A nanobody against ribosomal RNA small subunit methyltransferase G

The surface this nanobody covers on ribosomal RNA small subunit methyltransferase G, from Actinomycetota, centres on a helix bearing leucines, alanines and a glutamate, bordered by loops with several charged residues. Nothing here comes from an assay: the structures and all effects on binding are a model's predictions.

The target sequence is: MDGDRPRTLLDGSIAALSALLRELFLPPNLLSMLLAHAAAVAIDADRLGLVSERTIDAVVSRHTADSLLFALVKRPLPEDAWVDVGSGAGFPGLVLACCFPDARFTLVEPQKRRAGFLELQLHQLGLKNTEVLAARAVELEPVFDVATARALAEPLLALEALKSLVKPEGSVLLAVGDRAIAPPDATDLDVARAGVDSPGRIFMIAEARGGA

The starting nanobody is: EVQLQASGGGLVQAGGSLRLSCAASGRTFSRRAMAWFRQAPGKEREFVTAINGKGGSTSYTDSVKGRFTISRDNAKNTVYLEMNSLKPEDTAVYYCATIEFGSGFGSDENGAYFYWGQGTQVTVSS

Predicted complex (target, then binder):
Amino acid sequence: MDGDRPRTLLDGSIAALSALLRELFLPPNLLSMLLAHAAAVAIDADRLGLVSERTIDAVVSRHTADSLLFALVKRPLPEDAWVDVGSGAGFPGLVLACCFPDARFTLVEPQKRRAGFLELQLHQLGLKNTEVLAARAVELEPVFDVATARALAEPLLALEALKSLVKPEGSVLLAVGDRAIAPPDATDLDVARAGVDSPGRIFMIAEARGGA
Amino acid sequence: EVQLQASGGGLVQAGGSLRLSCAASGRTFSRRAMAWFRQAPGKEREFVTAINGKGGSTSYTDSVKGRFTISRDNAKNTVYLEMNSLKPEDTAVYYCATIEFGSGFGSDENGAYFYWGQGTQVTVSS
Repeated sequence: MDGDRPRTLLDGSIAALSALLRELFLPPNLLSMLLAHAAAVAIDADRLGLVSERTIDAVVSRHTADSLLFALVKRPLPEDAWVDVGSGAGFPGLVLACCFPDARFTLVEPQKRRAGFLELQLHQLGLKNTEVLAARAVELEPVFDVATARALAEPLLALEALKSLVKPEGSVLLAVGDRAIAPPDATDLDVARAGVDSPGRIFMIAEARGGA
Repeated sequence: EVQLQASGGGLVQAGGSLRLSCAASGRTFSRRAMAWFRQAPGKEREFVTAINGKGGSTSYTDSVKGRFTISRDNAKNTVYLEMNSLKPEDTAVYYCATIEFGSGFGSDENGAYFYWGQGTQVTVSS
């Protein structure tokens, strides 16, 4: 294969990712950063236990595109302080940090080897707006404007836990599975898939609201 | 790691009241969201209620709103569930729980996981 001709599956994933970037009014040149991160994840997935996907196209369709859906639900604003808990291989937090350089991102990953992978990615991608903490979420002070996580079960407990990380007027943003039911007190959004292989997502957003 | 122990269960008649307690270990209790779950015989464990670390925000499943109240005493590392107007359908083993984020081992399930306490039986007779 010529060095400039990606594989057919990768072409579909690139097209889906490009469509998401356009929908978000983001520069198309971000594509190379996002693909570089996805490639690093695919290469190190087995060695570090990052994700189950082993190819760039699979990482893009299952994780990179899914991460951009967070910005459709709540767009990072300049000078926002976002925290991504359980960031793992950098989903969604590192993807958002690439796309929104005027916001600040803290990626929280308690396993030191995974935190080390994230720090290497910050260096290799030249990110200046991001830090990695090898810490548990409960060790953090409530100084953030927005907290993000992915939770596969019991979103109400996850939302209450995330509220402990944000300022009194801060927001929590949680991606749940396709079958999740939104809690009555939270705003949920049914964000349509923008990519070929990106599954439909239900998001829950709530404000922390300090007690009175 | 956190350890949780639920207690205070028992047998009550329908319409009665019961108060459950959950003792927790750990220096970070006041930052931890806490929840109650229940599991009736032959059913999956289901969410009942949650409270944030500060105690100012609570969530309830619809079937218990207005009847159950979650609260916490951070000085005693304890979470409470006050259950009023009990119904036979509230019969279950009740568990307290908390959640952790991160430290996953490579899969979509690694974003969050639960620590569970030992449960306490609540039985509501008709």

Numbering runs sequentially along each chain and follows no antibody scheme. Each round mutates the reference, the best design so far, and is compared with it.

The first round changes E to Y at position 100, in the binder's CDR3, where the glutamate packs against target R136 and forms a salt bridge with it. Introduced into the reference, the mutation produces a predicted loss in binding. The variant has no dependable placement on the target. Tyrosine cannot supply the negative charge that complements arginine, which may account for the loss.

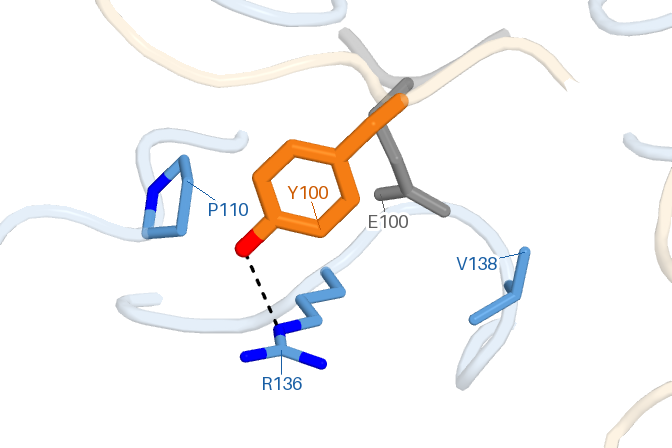
E to Y at position 100 with target P110, R136 and V138; in the close-ups the old side chain is gray, the new one orange and the target's residues blue. Throughout, dashed lines are the polar contacts of just the one model drawn; the discussion ignores those that don't recur across predictions.

The second round changes G to M at position 53, in CDR2, where the glycine backbone hydrogen-bonds to target S164. Engineered into the reference, the mutation loosens modelled binding, and the complex becomes uncertain. A backbone bond needs a close approach, which a long side chain may obstruct.

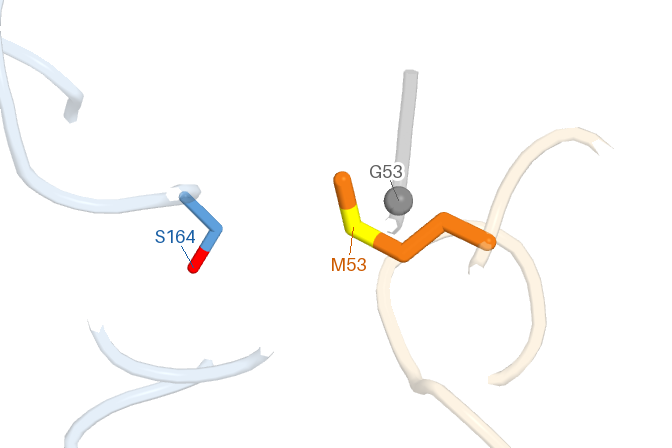
G to M at position 53, with target S164.

The third round pairs S to H at position 57 with N to D at position 110. Binder S57, in CDR2, hydrogen-bonds to target E160 and K163, while binder N110, in CDR3, has no lasting contact. The change seems to hurt predicted binding badly, leaving no reliable pose. Histidine may be too large to reproduce the serine's bonds, though the added charge could also be responsible.

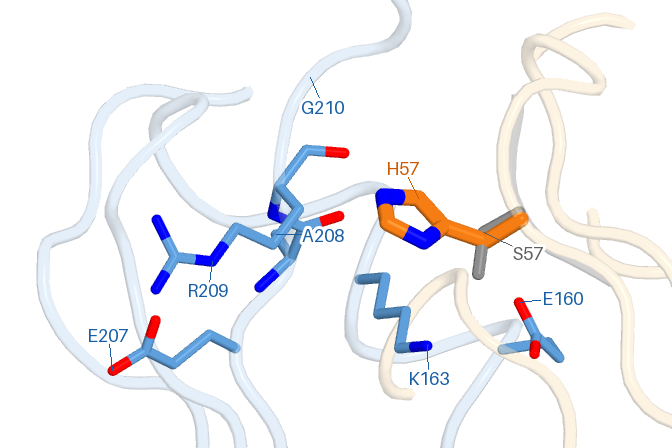
S to H at position 57, overlaid on the reference pose, with target E160, K163 and E207 to G210.

The fourth round combines A to L at position 35 and S to R at position 103. Binder A35, in CDR1, rests on target L157, and binder S103, in CDR3, grazes target E109, P110 and R114. The variant's modelled engagement with the target likely fades sharply, and no clear arrangement emerges. Leucine could crowd L157, or arginine could be repelled by target R114.

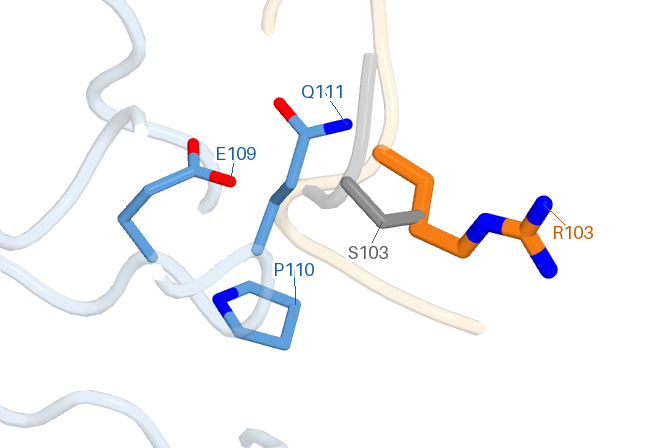
S to R at position 103, with target E109, P110 and Q111.

The fifth round changes F to G at position 105, in CDR3, where the phenylalanine hydrogen-bonds through its backbone to target R114. As far as predicted binding goes, the mutation is beneficial, and the variant becomes the reference. The glycine has no persistent contact with the target, so contacts do not explain the gain. Perhaps the loop settles more easily with a flexible residue in place of a ring that contributes little packing.

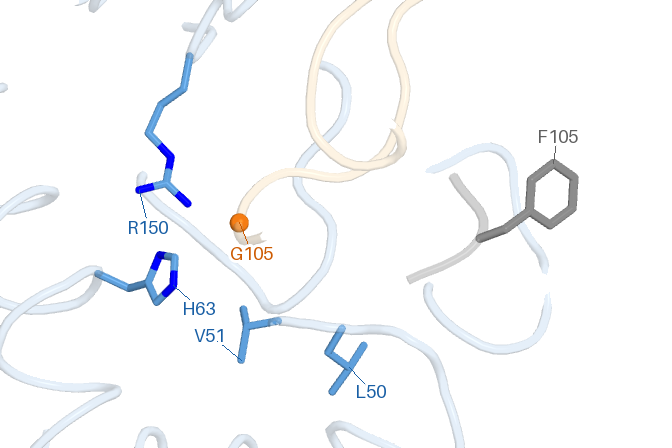
F to G at position 105, with the binders superimposed, near target L50, V51, H63 and R150.

The sixth round changes N to V at position 52, a CDR2 residue lying against target E160. Introduced into the reference, the mutation produces a large loss in computed binding. Valine still touches E160, but the binder shifts. Its A112 gains a backbone hydrogen bond with target R150 and packing on A151, while its A33 and S57 lose hold of target E160 and its G53 loses the bond to S164. A branched, nonpolar group beside the glutamate probably unsettles this polar network, and the new contacts do not compensate.

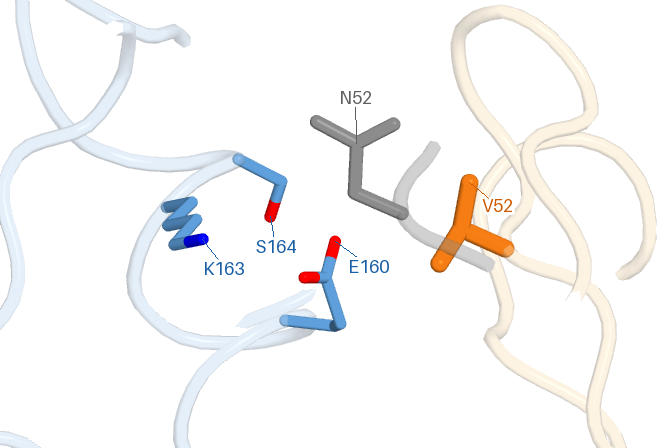
N to V at position 52, with target E160, K163 and S164.

The seventh round makes G to F at position 105 and S to D at position 107, two CDR3 sites without steady target contacts. Engineered into the reference, the pair loosens predicted binding. The restored phenylalanine only brushes target Q111, and the aspartate finds no partner. This agrees with the earlier preference for glycine at 105, although the aspartate may share the cost.

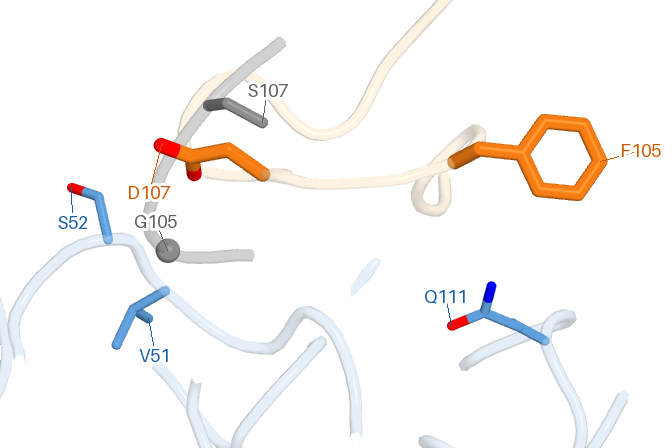
G to F at position 105 and S to D at position 107, with the binders superimposed, near target V51, S52 and Q111.

The eighth round changes I to R at position 99, where the CDR3 isoleucine packs against target L157 and A158. The change seems to hurt greatly in the model, which cannot place the variant with confidence. The likely cause is a long, charged side chain forced onto a hydrophobic patch, where it would give up water without gaining a partner.

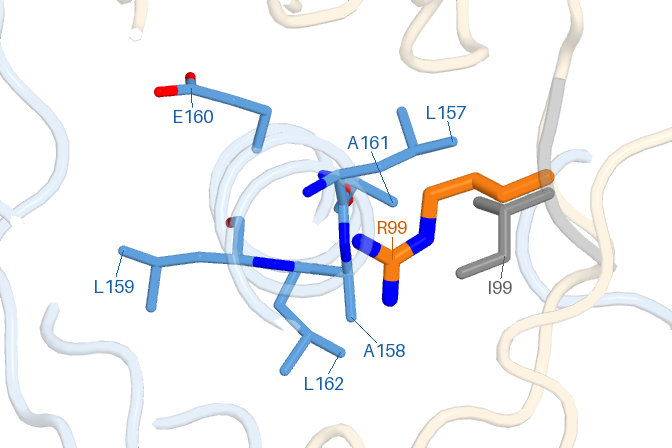
I to R at position 99, overlaid on the reference pose, with target L157 to L162.

The ninth round joins R to D at position 31 with F to I at position 101. Binder R31, in CDR1, touches target V138, hydrogen-bonds to the backbone of E139 and forms a salt bridge with E141. Binder F101, in CDR3, sits in a hydrophobic pocket of target V85, A149, A158, A161 and L162. The variant's predicted engagement likely fades steeply, and its pose is unresolved. Aspartate would turn attraction to E141 into repulsion, and isoleucine may fit the pocket poorly, but the two effects cannot be separated.

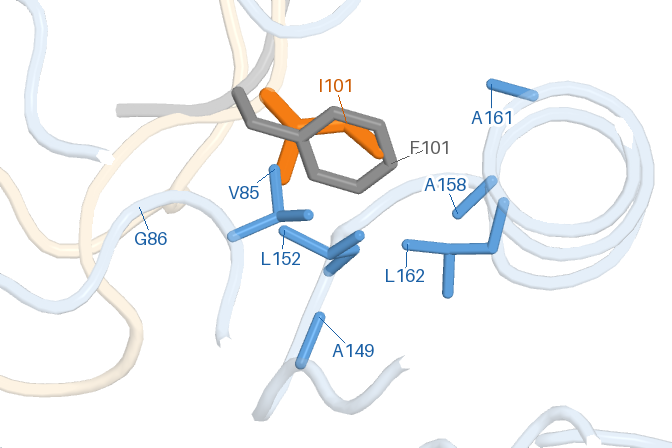
F to I at position 101, with target V85, G86, A149, L152, A158, A161 and L162.

The tenth round changes S to P at position 107, a CDR3 serine with no regular target contact. As far as computed binding goes, the mutation is highly detrimental, and no trustworthy complex results. No lost contact at this site explains it; proline's restricted backbone may distort the loop.

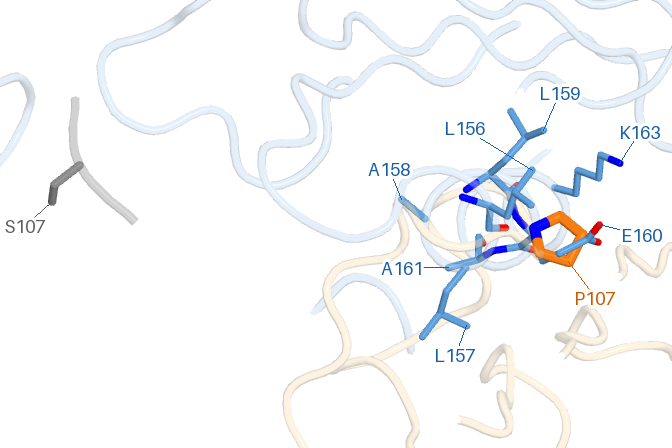
S to P at position 107, overlaid on the reference pose, with target L156 to A161 and K163.

The eleventh round changes E to V at position 100, where the binder's glutamate only skims target R136 in the current reference. Introduced there, the mutation produces a large predicted loss in binding, with no settled pose. So light a contact hardly explains it, though a charge can attract at a distance and valine has none.

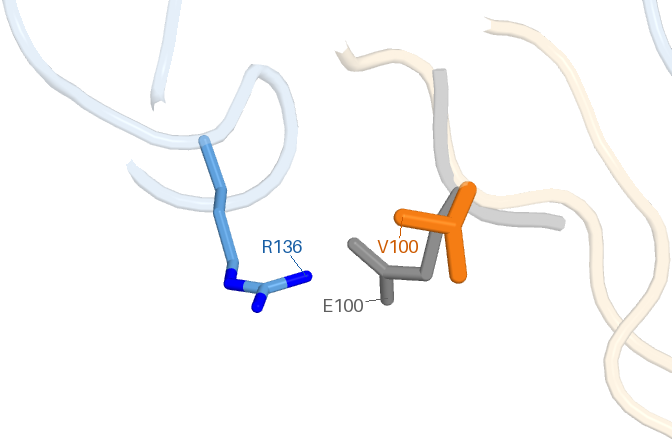
E to V at position 100, with target R136.

The twelfth round changes E to Q at position 100, replacing the same glutamate beside target R136. Engineered into the reference, the mutation greatly loosens modelled binding, and the binder's position is again in doubt. Glutamine keeps nearly the same size and shape, so its result, alongside those of tyrosine and valine, suggests that the negative charge is what matters.

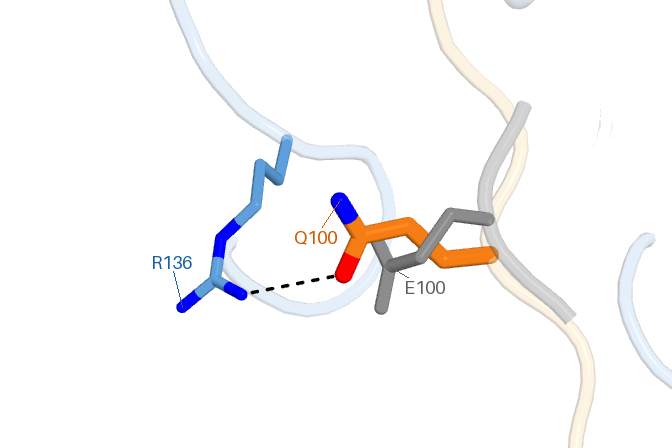
E to Q at position 100, with target R136.

The thirteenth round combines A to W at position 33 and F to H at position 101. Binder A33, in CDR1, lies against target E160 and A161, and binder F101 occupies the hydrophobic pocket. The change seems to hurt predicted binding severely, yielding no credible placement. Tryptophan probably lacks room against the helix, and histidine brings polar atoms into a nonpolar site; either might suffice.

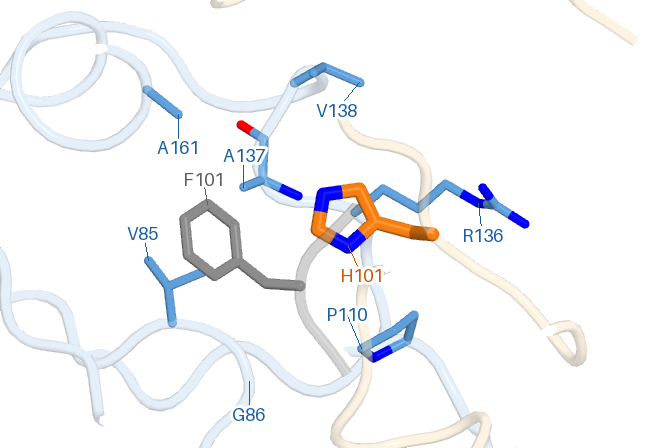
F to H at position 101, overlaid on the reference pose, with target V85, G86, P110, R136, A137, V138 and A161.

The fourteenth round pairs F to L at position 101 with F to Y at position 114. Binder F101 occupies the pocket, and binder F114, also in CDR3, packs against target A153, E154 and L157. The variant's predicted engagement likely intensifies, and it becomes the reference. Leucine keeps contact with target A158, A161 and L162 but not V85 or A149. Tyrosine stays on A153 and hydrogen-bonds to the backbone of E154, while binder framework residue F37 gains contact with target L157. The added hydroxyl, the leucine's fit or both may supply the gain.

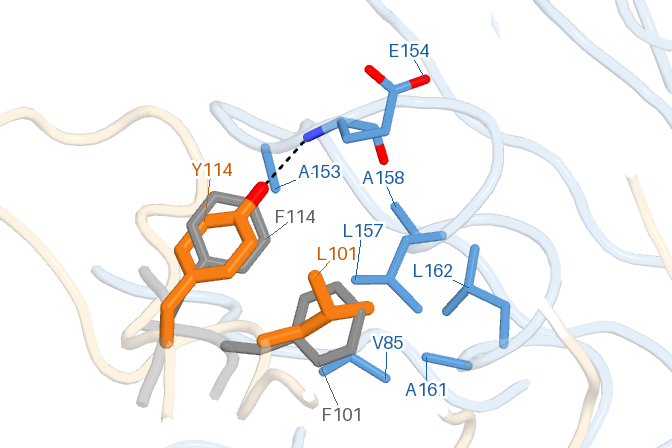
F to L at position 101 and F to Y at position 114, with target V85, A153, E154, L157, A158, A161 and L162.

The fifteenth round makes L to V at position 101 and D to E at position 108. Binder L101 touches target A158, A161 and L162, while binder D108, in CDR3, packs against target V51 and hydrogen-bonds through its backbone to R150. As far as modelled binding goes, the pair is detrimental. Valine touches target V85 and A158 but loses A161 and L162, and glutamate gives up both of the aspartate's contacts for a faint one with target R62. Valine may be too short for the pocket, or glutamate too long for its site.

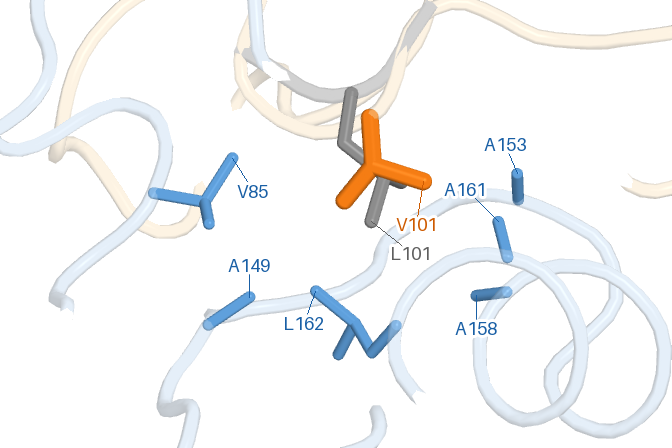
L to V at position 101, with target V85, A149, A153, A158, A161 and L162.

The sixteenth round combines G to D at position 106 and Y to D at position 114. Binder G106, in CDR3, just reaches target R114, and binder Y114 holds target A153 and the backbone of E154. Introduced into the reference, the mutations produce a large loss in predicted binding, and the complex is ill defined. Aspartate at 114 removes the ring and brings a like charge near target E154, while losing the glycine may constrain the loop.

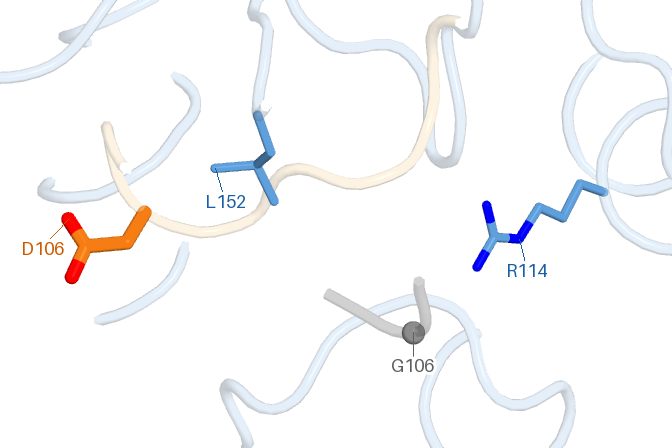
G to D at position 106, overlaid on the reference pose, with target R114 and L152.

The seventeenth round joins E to Y at position 100 with N to L at position 110. In this reference, binder E100 forms a salt bridge with target R136, and binder N110 rests against target G86. Engineered together, the mutations greatly loosen computed binding, leaving no convincing pose. The lost charge fits the other results at position 100, though leucine may add its own penalty.

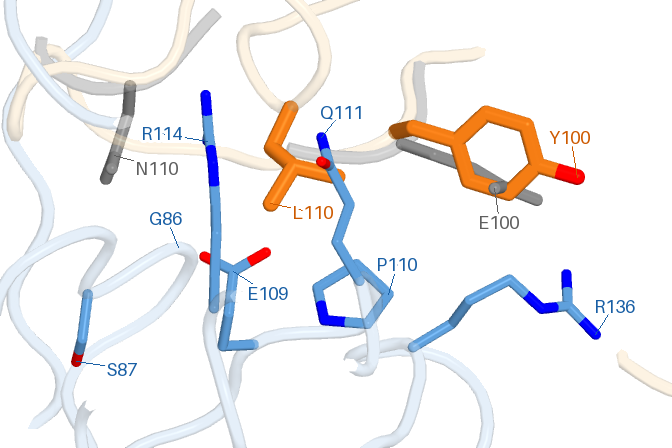
N to L at position 110 and E to Y at position 100, overlaid on the reference pose, with target G86, S87, E109, P110, Q111, R114 and R136.

The best design is the reference from the fourteenth round, carrying F to L at position 101, F to G at position 105 and F to Y at position 114. Its predicted binding is far better than that of the starting nanobody, with moderate confidence in the modelled interface.

Its sequence is: EVQLQASGGGLVQAGGSLRLSCAASGRTFSRRAMAWFRQAPGKEREFVTAINGKGGSTSYTDSVKGRFTISRDNAKNTVYLEMNSLKPEDTAVYYCATIELGSGGGSDENGAYYYWGQGTQVTVSS

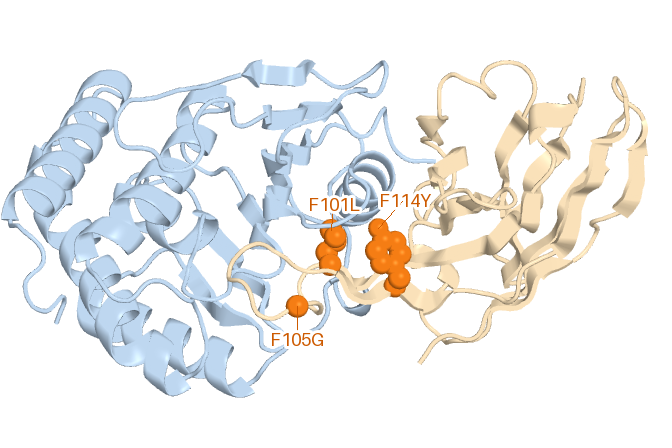
The whole final complex, with the target pale blue, the binder pale orange and the side chains that differ from the start as orange spheres.

The predictions favor a binder that covers the target's hydrophobic face around L157, A158, A161 and L162, using isoleucine at binder position 99 and leucine at 101, the latter paired with tyrosine at 114 to bond to the backbone of target E154. The binder residues lying close against the helix stay small, with alanine at 33 and 35 and glycine at 53. Binder N52, S57 and S59 provide a compact polar setting for target E160.

At the rim, the predictions favor complementary charges: glutamate at binder position 100 for target R136 and, on weaker evidence, arginine at 31 for target E141. They also favor glycine over phenylalanine at binder position 105. The things to avoid are a charge at 99, a neutral residue at 100, valine at 52, methionine at 53 and proline at 107. Bulk at 33, 35 or 57 and a polar or beta-branched residue at 101 are also suspect, although each appears only alongside a second mutation.